Designing a minibinder for a Bacteroidota helix-turn-helix protein

The target is a helix-turn-helix domain protein from Bacteroidota, and the sequence used may be one domain of the full protein.

Target sequence: MDAIQNTKEKDTTWLEDAKWRQANAEWLDLSAAIAIKILRYLREHKTTQKELADRLGFSPQYVNKIVKGSENLTLETICKIQKALGIIIIEVPGFMHKDELEPELPLSDNYTL

The starting design is an 89-residue helical minibinder: QLIFKGDFTERQKEYLEGIYSQYSGNSRLASFLLSVLSEASSFKSFISLLEKAEKQGSDEANALLYAKENYAEEYGYEEELEEEAEEQQ

Structure prediction before any mutation:
Amino acid sequence: MDAIQNTKEKDTTWLEDAKWRQANAEWLDLSAAIAIKILRYLREHKTTQKELADRLGFSPQYVNKIVKGSENLTLETICKIQKALGIIIIEVPGFMHKDELEPELPLSDNYTL
Amino acid sequence: QLIFKGDFTERQKEYLEGIYSQYSGNSRLASFLLSVLSEASSFKSFISLLEKAEKQGSDEANALLYAKENYAEEYGYEEELEEEAEEQQ
């Protein structure tokens, strides 16, 4: 009885996992991409996950979860990582445009030829 | 779980299974690893395919190369290297 129920639960678990991943595919894909960018940085700078954890003030276990790419990261955590690594991980369309809008007219009064 | 299409030693299979197990929750890395492995006829060709993709700008290939290097350091590159060194003399 237990062996039969375990087999059915095991089969159901695979199906439930697939349904969950499909339902959450958009943010899981973002999490996967973020992790890949972090791993690229770690390789380029020969930085271990433990060193990254120390730099961020995170546990090594938490950094390991982040770089595996299935964590639902908070915006605060993403910002901490961006600052610590000096990289851009995410952008919101239009936000960078607002930060760069100050002087768009090089023909303005500041020209001294 | 992984399907090996050619000349992989049992230790090489265990090595790749370990990497896959660690990153199987990352759909991009898992899918990319499987696609490269499906093209590989040996462990050497698997690594060569990753390095080629990395030079072409693949972030996934770069990440898998990091995973490979980090896993070897942590789990058993020393025993594999010792066996290879003895056989090559």
């Amino acid at each position: 009885m237990d062996a039969i129920q375990n087999t059915k639960e095991k089969d159901t678990t695979w199906l439930e996992d697939a349904k969950w991943r499909q339902a959450n595919a958009e943010w899981l894909d973002l999490s996967a991409a973020i992790a890949i960018k972090i791993l690229r940085y770690l390789r380029e700078h020969k930085t271990t996950q433990k060193e990254l954890a120390d730099r961020l003030g995170f546990s090594p276990q938490y950094v390991n979860k982040i770089v595996k790419g299935s964590e639902n990261l908070t915006l605060e955590t993403i910002c901490k990582i961006q600052k610590a690594l000096g990289i851009i991980i995410i952008e919101v369309p239009g936000f960078m445009h607002k930060d760069e809008l100050e002087p768009e007219l090089p023909l303005s009064d500041n020209y001294t030829l | 779980q992984l399907i090996f299409k050619g000349d992989f030693t049992e230790r090489q299979k265990e090595y790749l299974e370990g990497i896959y197990s660690q990153y199987s929750g990352n759909s991009r890395l898992a899918s990319f690893l499987l696609s490269v492995l499906s093209e590989a006829s040996s462990f050497k060709s698997f690594i060569s395919l990753l390095e080629k993709a990395e030079k072409q700008g693949s972030d996934e290939a770069n990440a898998l190369l990091y995973a490979k290097e980090n896993y070897a350091e942590e789990y058993g590159y020393e025993e594999e290297l010792e066996e290879e060194a003895e056989e090559q003399q």

The target site centres on a helical stretch from Asp29 to Glu44, where nonpolar Ala32, Ala33, Ile36, Leu39 and Leu42 lie among positively charged Lys37, Arg40 and Arg43. Nearby are Lys68, Gly69 and a loop carrying Thr47. The starting binder meets this surface mainly through its fourth helix and the segment from Tyr23 to Leu29.

All structures and binding outcomes here are computed, not measured. Each variant is built from and compared with the current lead, the best design up to that point. Changes are always in the binder.

Where does the S58Y variant land relative to the starting design?

Prediction: Below it. The binder's Ser58 sits in a loop and only grazes target Arg40, and the larger tyrosine finds no lasting contact. Binder Asp59 gains packing against Arg40, while binder Asn26 stops packing against target Lys68. The aromatic ring appears to add bulk without finding a partner.

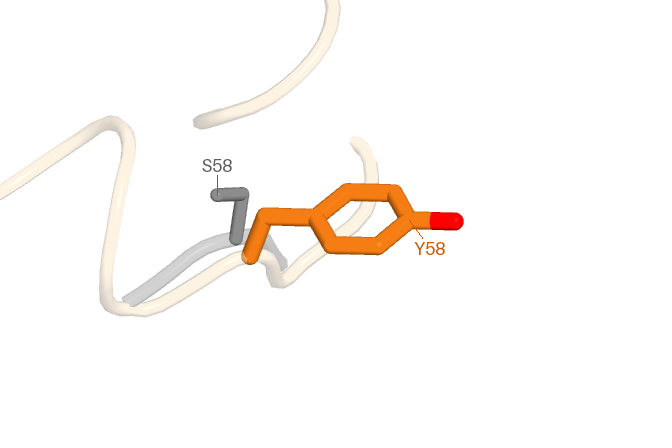
S58Y is shown with no target residue near enough to draw; in the close-ups, old side chains are gray, new ones orange and target residues blue. Throughout, dashed lines are the polar contacts of just the one model drawn; only those that persist from model to model count as bonds in the text.

Is the N62F variant expected to keep, gain or lose binding to the target?

Prediction: Likely to lose a great deal. Asn62, on the binder's fourth helix, rests against target Arg40. With a bulky, nonpolar phenylalanine there, this binder has no reliably modelled placement on the target, so contacts cannot explain the loss.

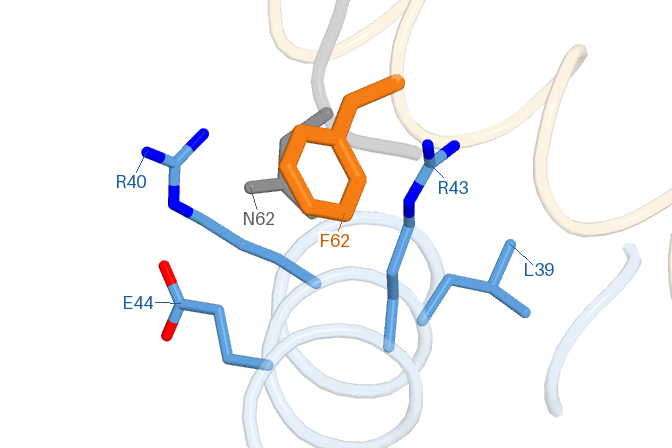
N62F is shown with target Leu39, Arg40, Arg43 and Glu44.

Would swapping the current lead for the R28N variant improve our hit against the target?

Prediction: No, a major setback. Arg28, on the binder's second helix, lies along target Ala32, Ala33 and Ile36 and forms a salt bridge with Asp29. The variant's binding arrangement is uncertain, but short, neutral asparagine would probably supply neither the reach nor the charge.

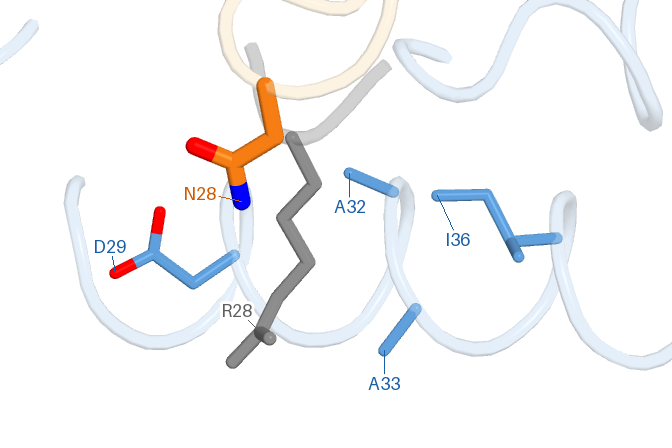
R28N is shown with target Asp29, Ala32, Ala33 and Ile36.

Does R28K leave binding intact?

Prediction: No, it impairs binding severely. Lysine retains the positive charge and lies against target Asp29, Ala32, Ala33 and Ile36, but the salt bridge is gone. Binder Ala63 also loses touch with Ile36. These losses may matter in this particular lead, where even a conservative substitution is costly.

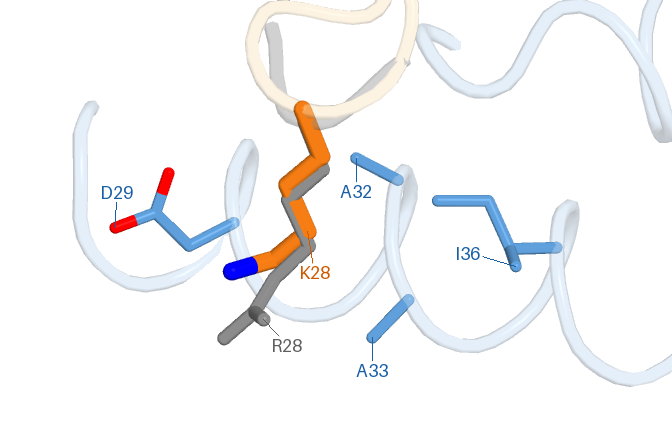
R28K is shown with target Asp29, Ala32, Ala33 and Ile36.

Where does the N26F variant land relative to the current lead?

Prediction: Far below it. From a binder loop, Asn26 hydrogen-bonds to the backbone of target Ala32 and Lys68 and nestles against both residues and Gly69. No dependable complex emerges for the variant. A phenylalanine side chain cannot make those bonds and may be too large for the space.

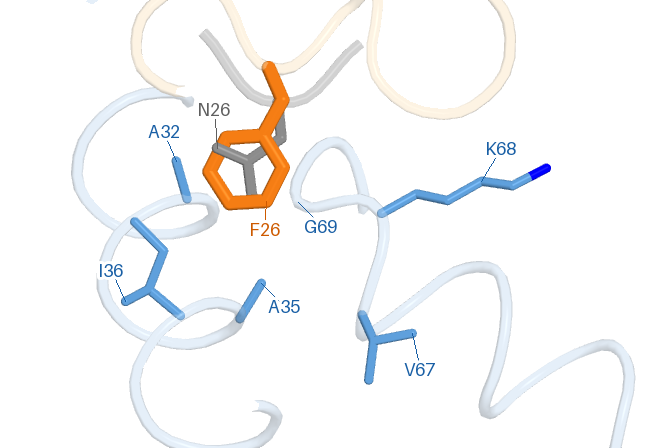
N26F is shown with target Ala32, Ala35, Ile36, Val67, Lys68 and Gly69.

Should we expect the Y66H variant to keep, gain or lose binding?

Prediction: Likely to lose much of it. Tyr66, on the binder's fourth helix, lies against target Leu39, Leu42 and Arg43. Histidine touches the same residues, so the contacts alone do not account for the drop. Its smaller, more polar ring may cover the leucines less well.

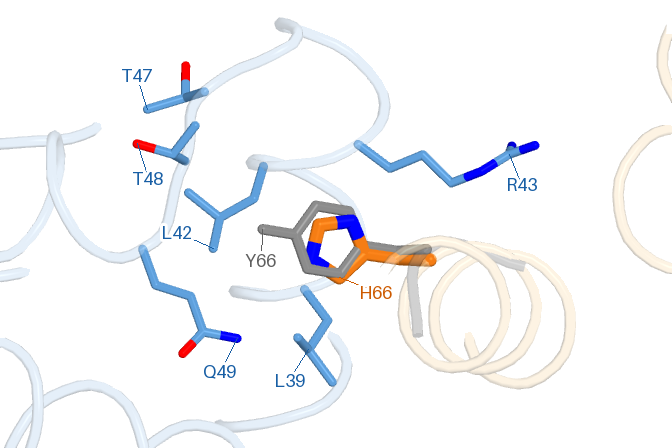
Y66H is shown with target Leu39, Leu42, Arg43, Thr47, Thr48 and Gln49.

Would replacing the current lead with the E51L variant improve our hit?

Prediction: Yes, an improvement. Position 51 is on the binder's third helix, and neither glutamate nor leucine makes steady contact with the target. Elsewhere, the backbone of binder Gly57 gains a hydrogen bond to target Arg40 and binder Asn62 gains one to Arg43, while binder Asn26 loses its packing on Lys68.

The effect seems indirect, perhaps because leucine, which suits helices, steadies this part of the binder. E51L is carried forward into the current lead.

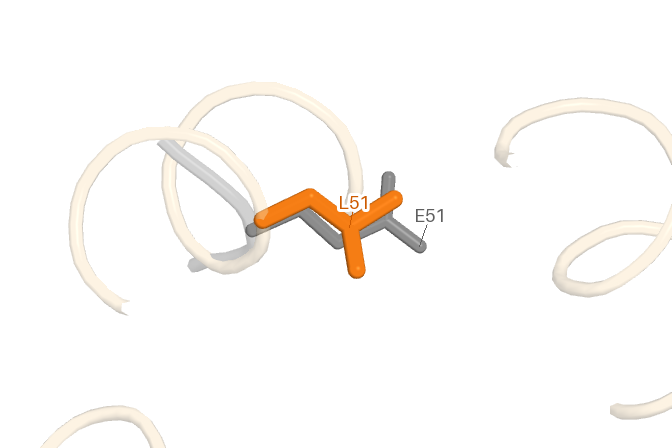
E51L is shown with no target residue close enough to be drawn.

With Leu51 in place, does N62F leave binding intact?

Prediction: No, it greatly impairs binding. Binder Asn62 now both rests on target Arg40 and hydrogen-bonds to Arg43. Phenylalanine cannot reproduce that bond, but the variant again has no trustworthy placement, leaving the cause unresolved.

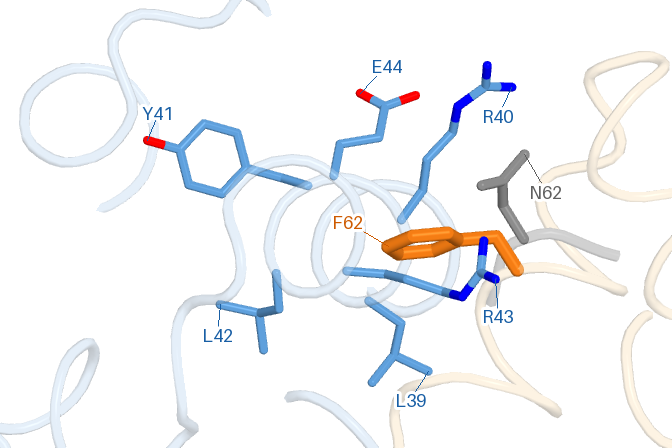
N62F, laid onto the earlier design's position, is shown with target Leu39 through Glu44.

Where does the E60I variant land relative to the current lead?

Prediction: Well below it, by a large margin. Glu60, on the binder's fourth helix, only brushes target Ile36, whereas isoleucine packs against it. Binder Asp59 also gains packing on target Arg40, but the hydrogen bond from binder Gly57 to Arg40 disappears. The branched side chain may disturb the helix and adjoining loop, outweighing the new nonpolar contact.

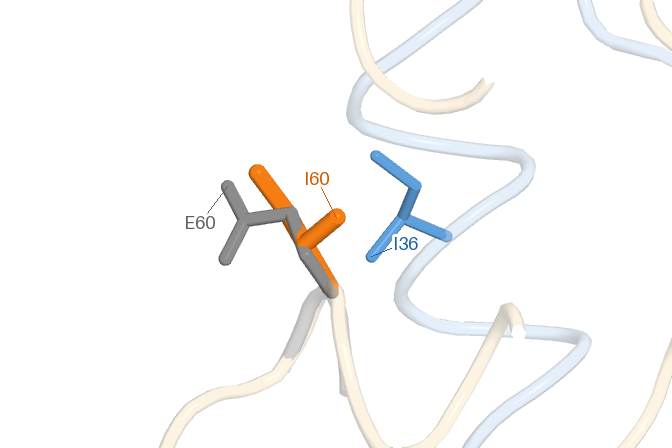
E60I is shown with target Ile36.

Is the R28V variant expected to keep, gain or lose binding?

Prediction: Likely to lose it heavily. Valine still touches target Ala32 and Ile36, but gives up arginine's contact with Ala33 and salt bridge to Asp29. Binder Tyr23 gains contact with target Leu39, and binder Tyr66 a hydrogen bond to the Thr47 backbone, while binder Gly57 and Asn62 lose their hydrogen bonds to the target arginines. A short, uncharged residue here seems to let the whole interface shift.

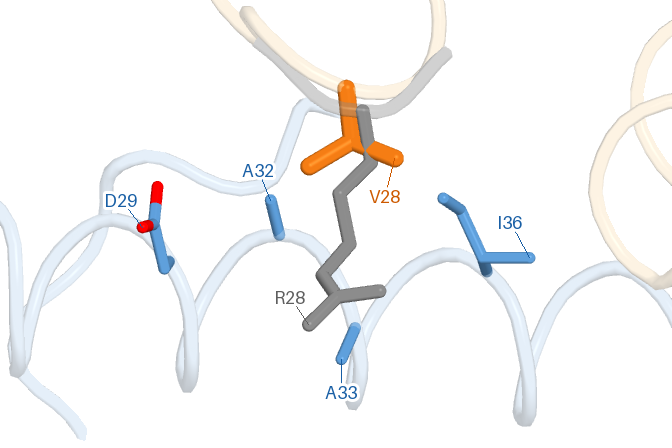
R28V is shown with target Asp29, Ala32, Ala33 and Ile36.

Would swapping the current lead for the R28K/D59E/N62D/N70F variant improve our hit?

Prediction: No, a large setback. The changes affect binder Arg28's salt bridge to target Asp29, Asp59's bridges to target Lys37 and Arg40, and Asn62's contacts with target Arg40 and Arg43. Binder Asn70 had only skimmed target Gln49. Acidic residues at 59 and 62 look suited to this basic patch, yet the complex cannot be modelled with confidence, and no single change can be blamed.

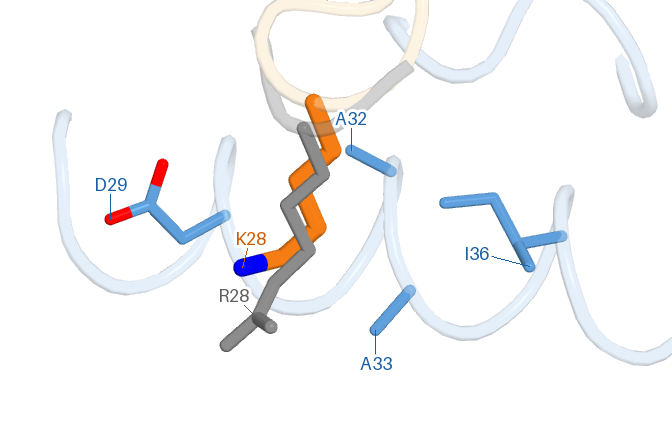
R28K is shown with target Asp29, Ala32, Ala33 and Ile36.

Does N26Y/L29P/L65I/E69K leave binding intact?

Prediction: No, it impairs binding drastically. In the lead, binder Asn26 bonds to the target backbone, Leu29 rests on target Ile36, and Leu65 and Glu69 meet target Arg43, the latter through a salt bridge. The variant's placement is unclear. Tyrosine could crowd the loop, proline could distort the second helix and lysine could repel Arg43, but their effects cannot be separated.

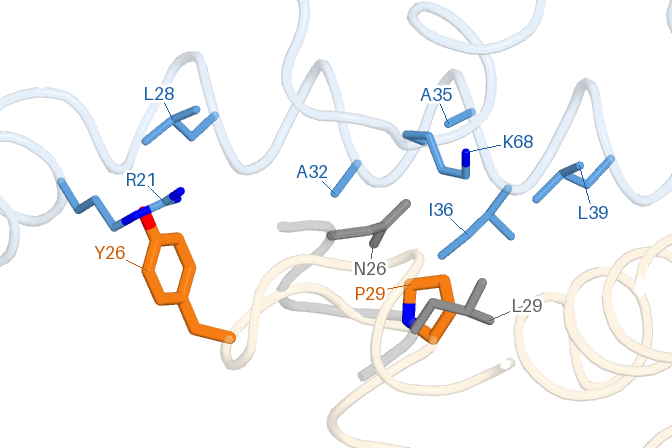
N26Y/L29P, laid onto the earlier design's position, is shown with target residues including Ala32, Ile36, Leu39 and Lys68.

Where does the L29F/D59N/L65N/N70D variant land relative to the current lead?

Prediction: Far below it. Binder Phe29 scarcely reaches target Ile36, where leucine had packed. Asn59 trades aspartate's salt bridges to target Lys37 and Arg40 for a hydrogen bond to Arg40. Asn65 still lies against target Arg43, and position 70 remains marginal at target Gln49.

Hydrogen bonds from binder Asn26 to the Lys68 backbone, Gly57 to Arg40 and Asn62 to Arg43 also vanish. Lost charge pairing and looser packing are plausible causes, though neither is isolated.

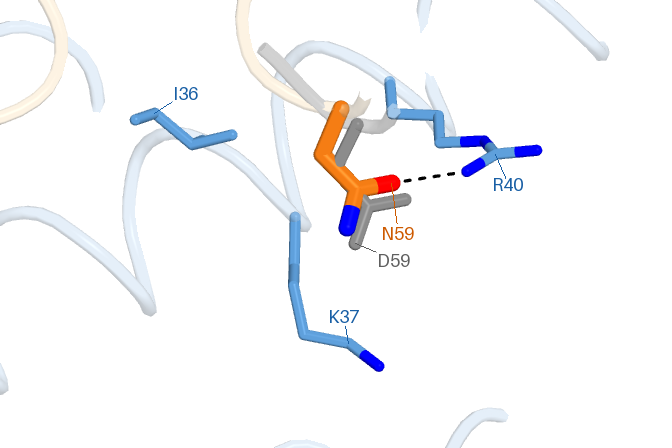
D59N is shown with target Ile36, Lys37 and Arg40.

Should we expect the S35A/E60F/N62Y/Y66F variant to keep, gain or lose binding?

Prediction: Likely to lose a great deal. Binder Ser35 has no steady target contact and Glu60 only borders target Ile36, but Asn62 and Tyr66 engage the surface from target Leu39 to Arg43. The variant puts large rings at 60 and 62 and removes the hydroxyl at 66. Crowding is possible, but without a credible model of the complex the cause remains open.

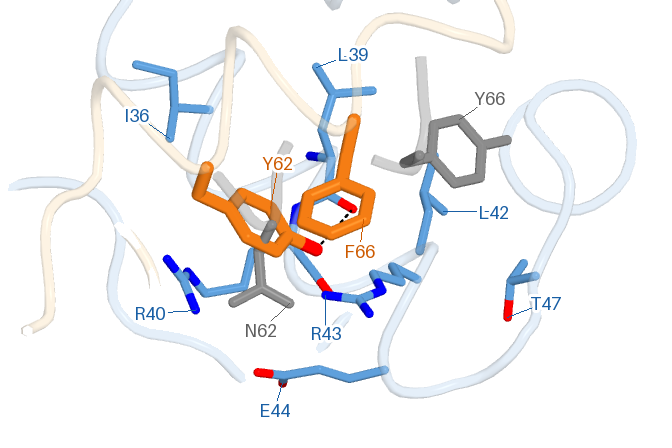
N62Y/Y66F is shown with target Ile36, Leu39, Arg40, Leu42, Arg43, Glu44 and Thr47.

Would replacing the current lead with the Y15L/Q22E/N62F/A67V variant improve our hit?

Prediction: Yes, an improvement. On the binder's first helix, Glu22 packs against target Lys68 and forms a salt bridge, where glutamine had made only glancing contact. Position 15 has no steady target contact before or after. On the fourth helix, Phe62 gives up asparagine's hydrogen bond but spreads across target Arg40, Arg43 and Glu44. Val67 reaches target Leu39, which alanine did not, and Tyr66 gains a hydrogen bond to the target's Thr47 backbone.

N62F was strongly unfavorable alone in both earlier leads, so its fit probably depends on the accompanying changes. None can take the credit individually, and all four are carried forward.

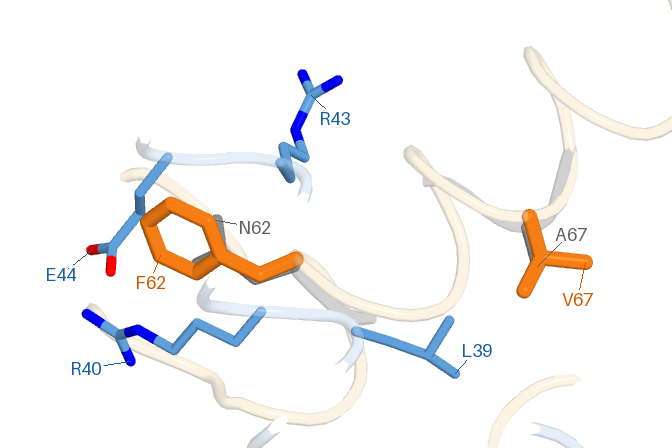
N62F/A67V is shown with target Leu39, Arg40, Arg43 and Glu44.

In this new lead, does R28K leave binding intact?

Prediction: Yes, essentially untouched. Lysine again loses the salt bridge to target Asp29 while lying against Asp29, Ala32, Ala33 and Ile36. This time binder Ala63 keeps its contact with Ile36. The remodelled interface may depend less on the bridge than the starting one did. With no clear gain, the current lead retains Arg28.

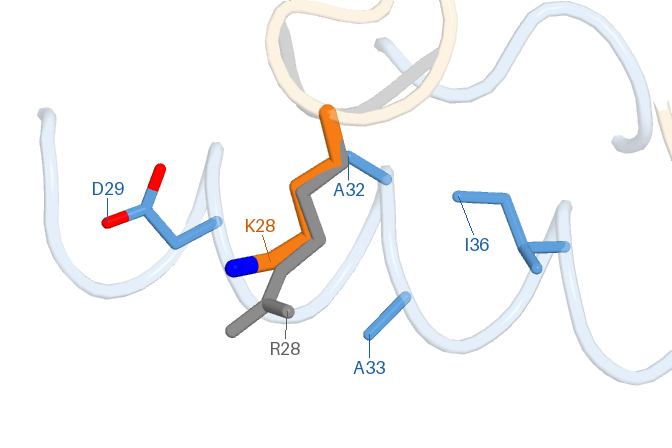
R28K is shown with target Asp29, Ala32, Ala33 and Ile36.

Where does the Y23F/R28M/F62Y/E69Y variant land relative to the current lead?

Prediction: Far below it. Binder Phe23 still meets target Lys68, and Tyr62 touches the same residues as Phe62. Met28 preserves the packing on target Ala32, Ala33 and Ile36 but has no charge to pair with Asp29. Tyr69 loses glutamate's salt bridge to target Arg43 and finds no steady replacement.

Binder Ser27 gains a hydrogen bond to Asp29, while Glu22 loses its packing on Lys68 and Asn26 its bond to that residue's backbone. The missing charges may contribute, but the changes are not tested separately.

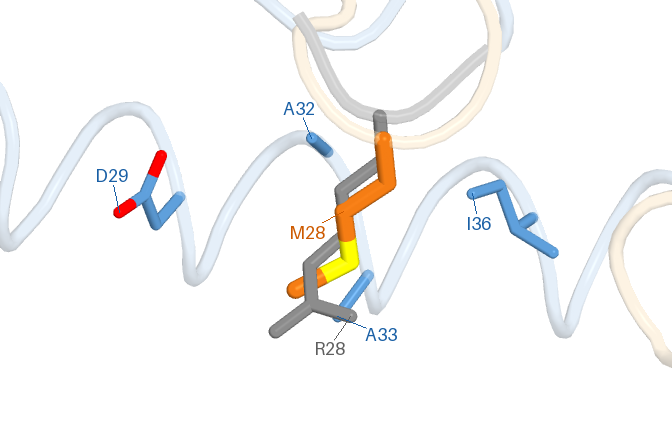
R28M is shown with target Asp29, Ala32, Ala33 and Ile36.

The best design overall is Y15L/Q22E/E51L/N62F/A67V, predicted to bind far better than the starting design, with a confidently modelled interface.

Its sequence is: QLIFKGDFTERQKELLEGIYSEYSGNSRLASFLLSVLSEASSFKSFISLLLKAEKQGSDEAFALLYVKENYAEEYGYEEELEEEAEEQQ

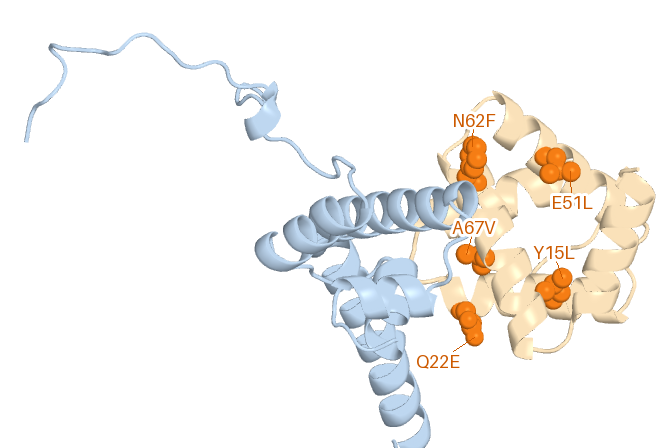
The final complex is shown with the target in pale blue, the binder in pale orange and side chains that differ from the start as orange spheres.

For this target, the predictions favor nonpolar packing flanked by complementary charges. Binder Leu29 and Ala63 cover target Ile36, while Ala63, Val67 and Tyr66 cover Leu39. Tyrosine suits position 66, where it also meets Leu42 and Arg43 and hydrogen-bonds to the backbone of Thr47 and Gln49.

The target's basic residues are best matched by acids: binder Glu22 for Lys68, Asp59 for Lys37 and Arg40, and Glu54 and Glu69 for Arg43. Position 26 favors a small polar asparagine that bonds to the target backbone. Position 28 favors a long, positive side chain beside target Asp29, preferably arginine, with lysine tolerated only in the final design. Leu51 appears to help from outside the interface, and Phe62 is favored only together with its accompanying changes.

The predictions argue against short or neutral residues at 28, bulky rings at 26 or 58, isoleucine at 60 and histidine at 66. Removing the acids at 59 or 69 also looks risky, although that evidence comes only from combined changes.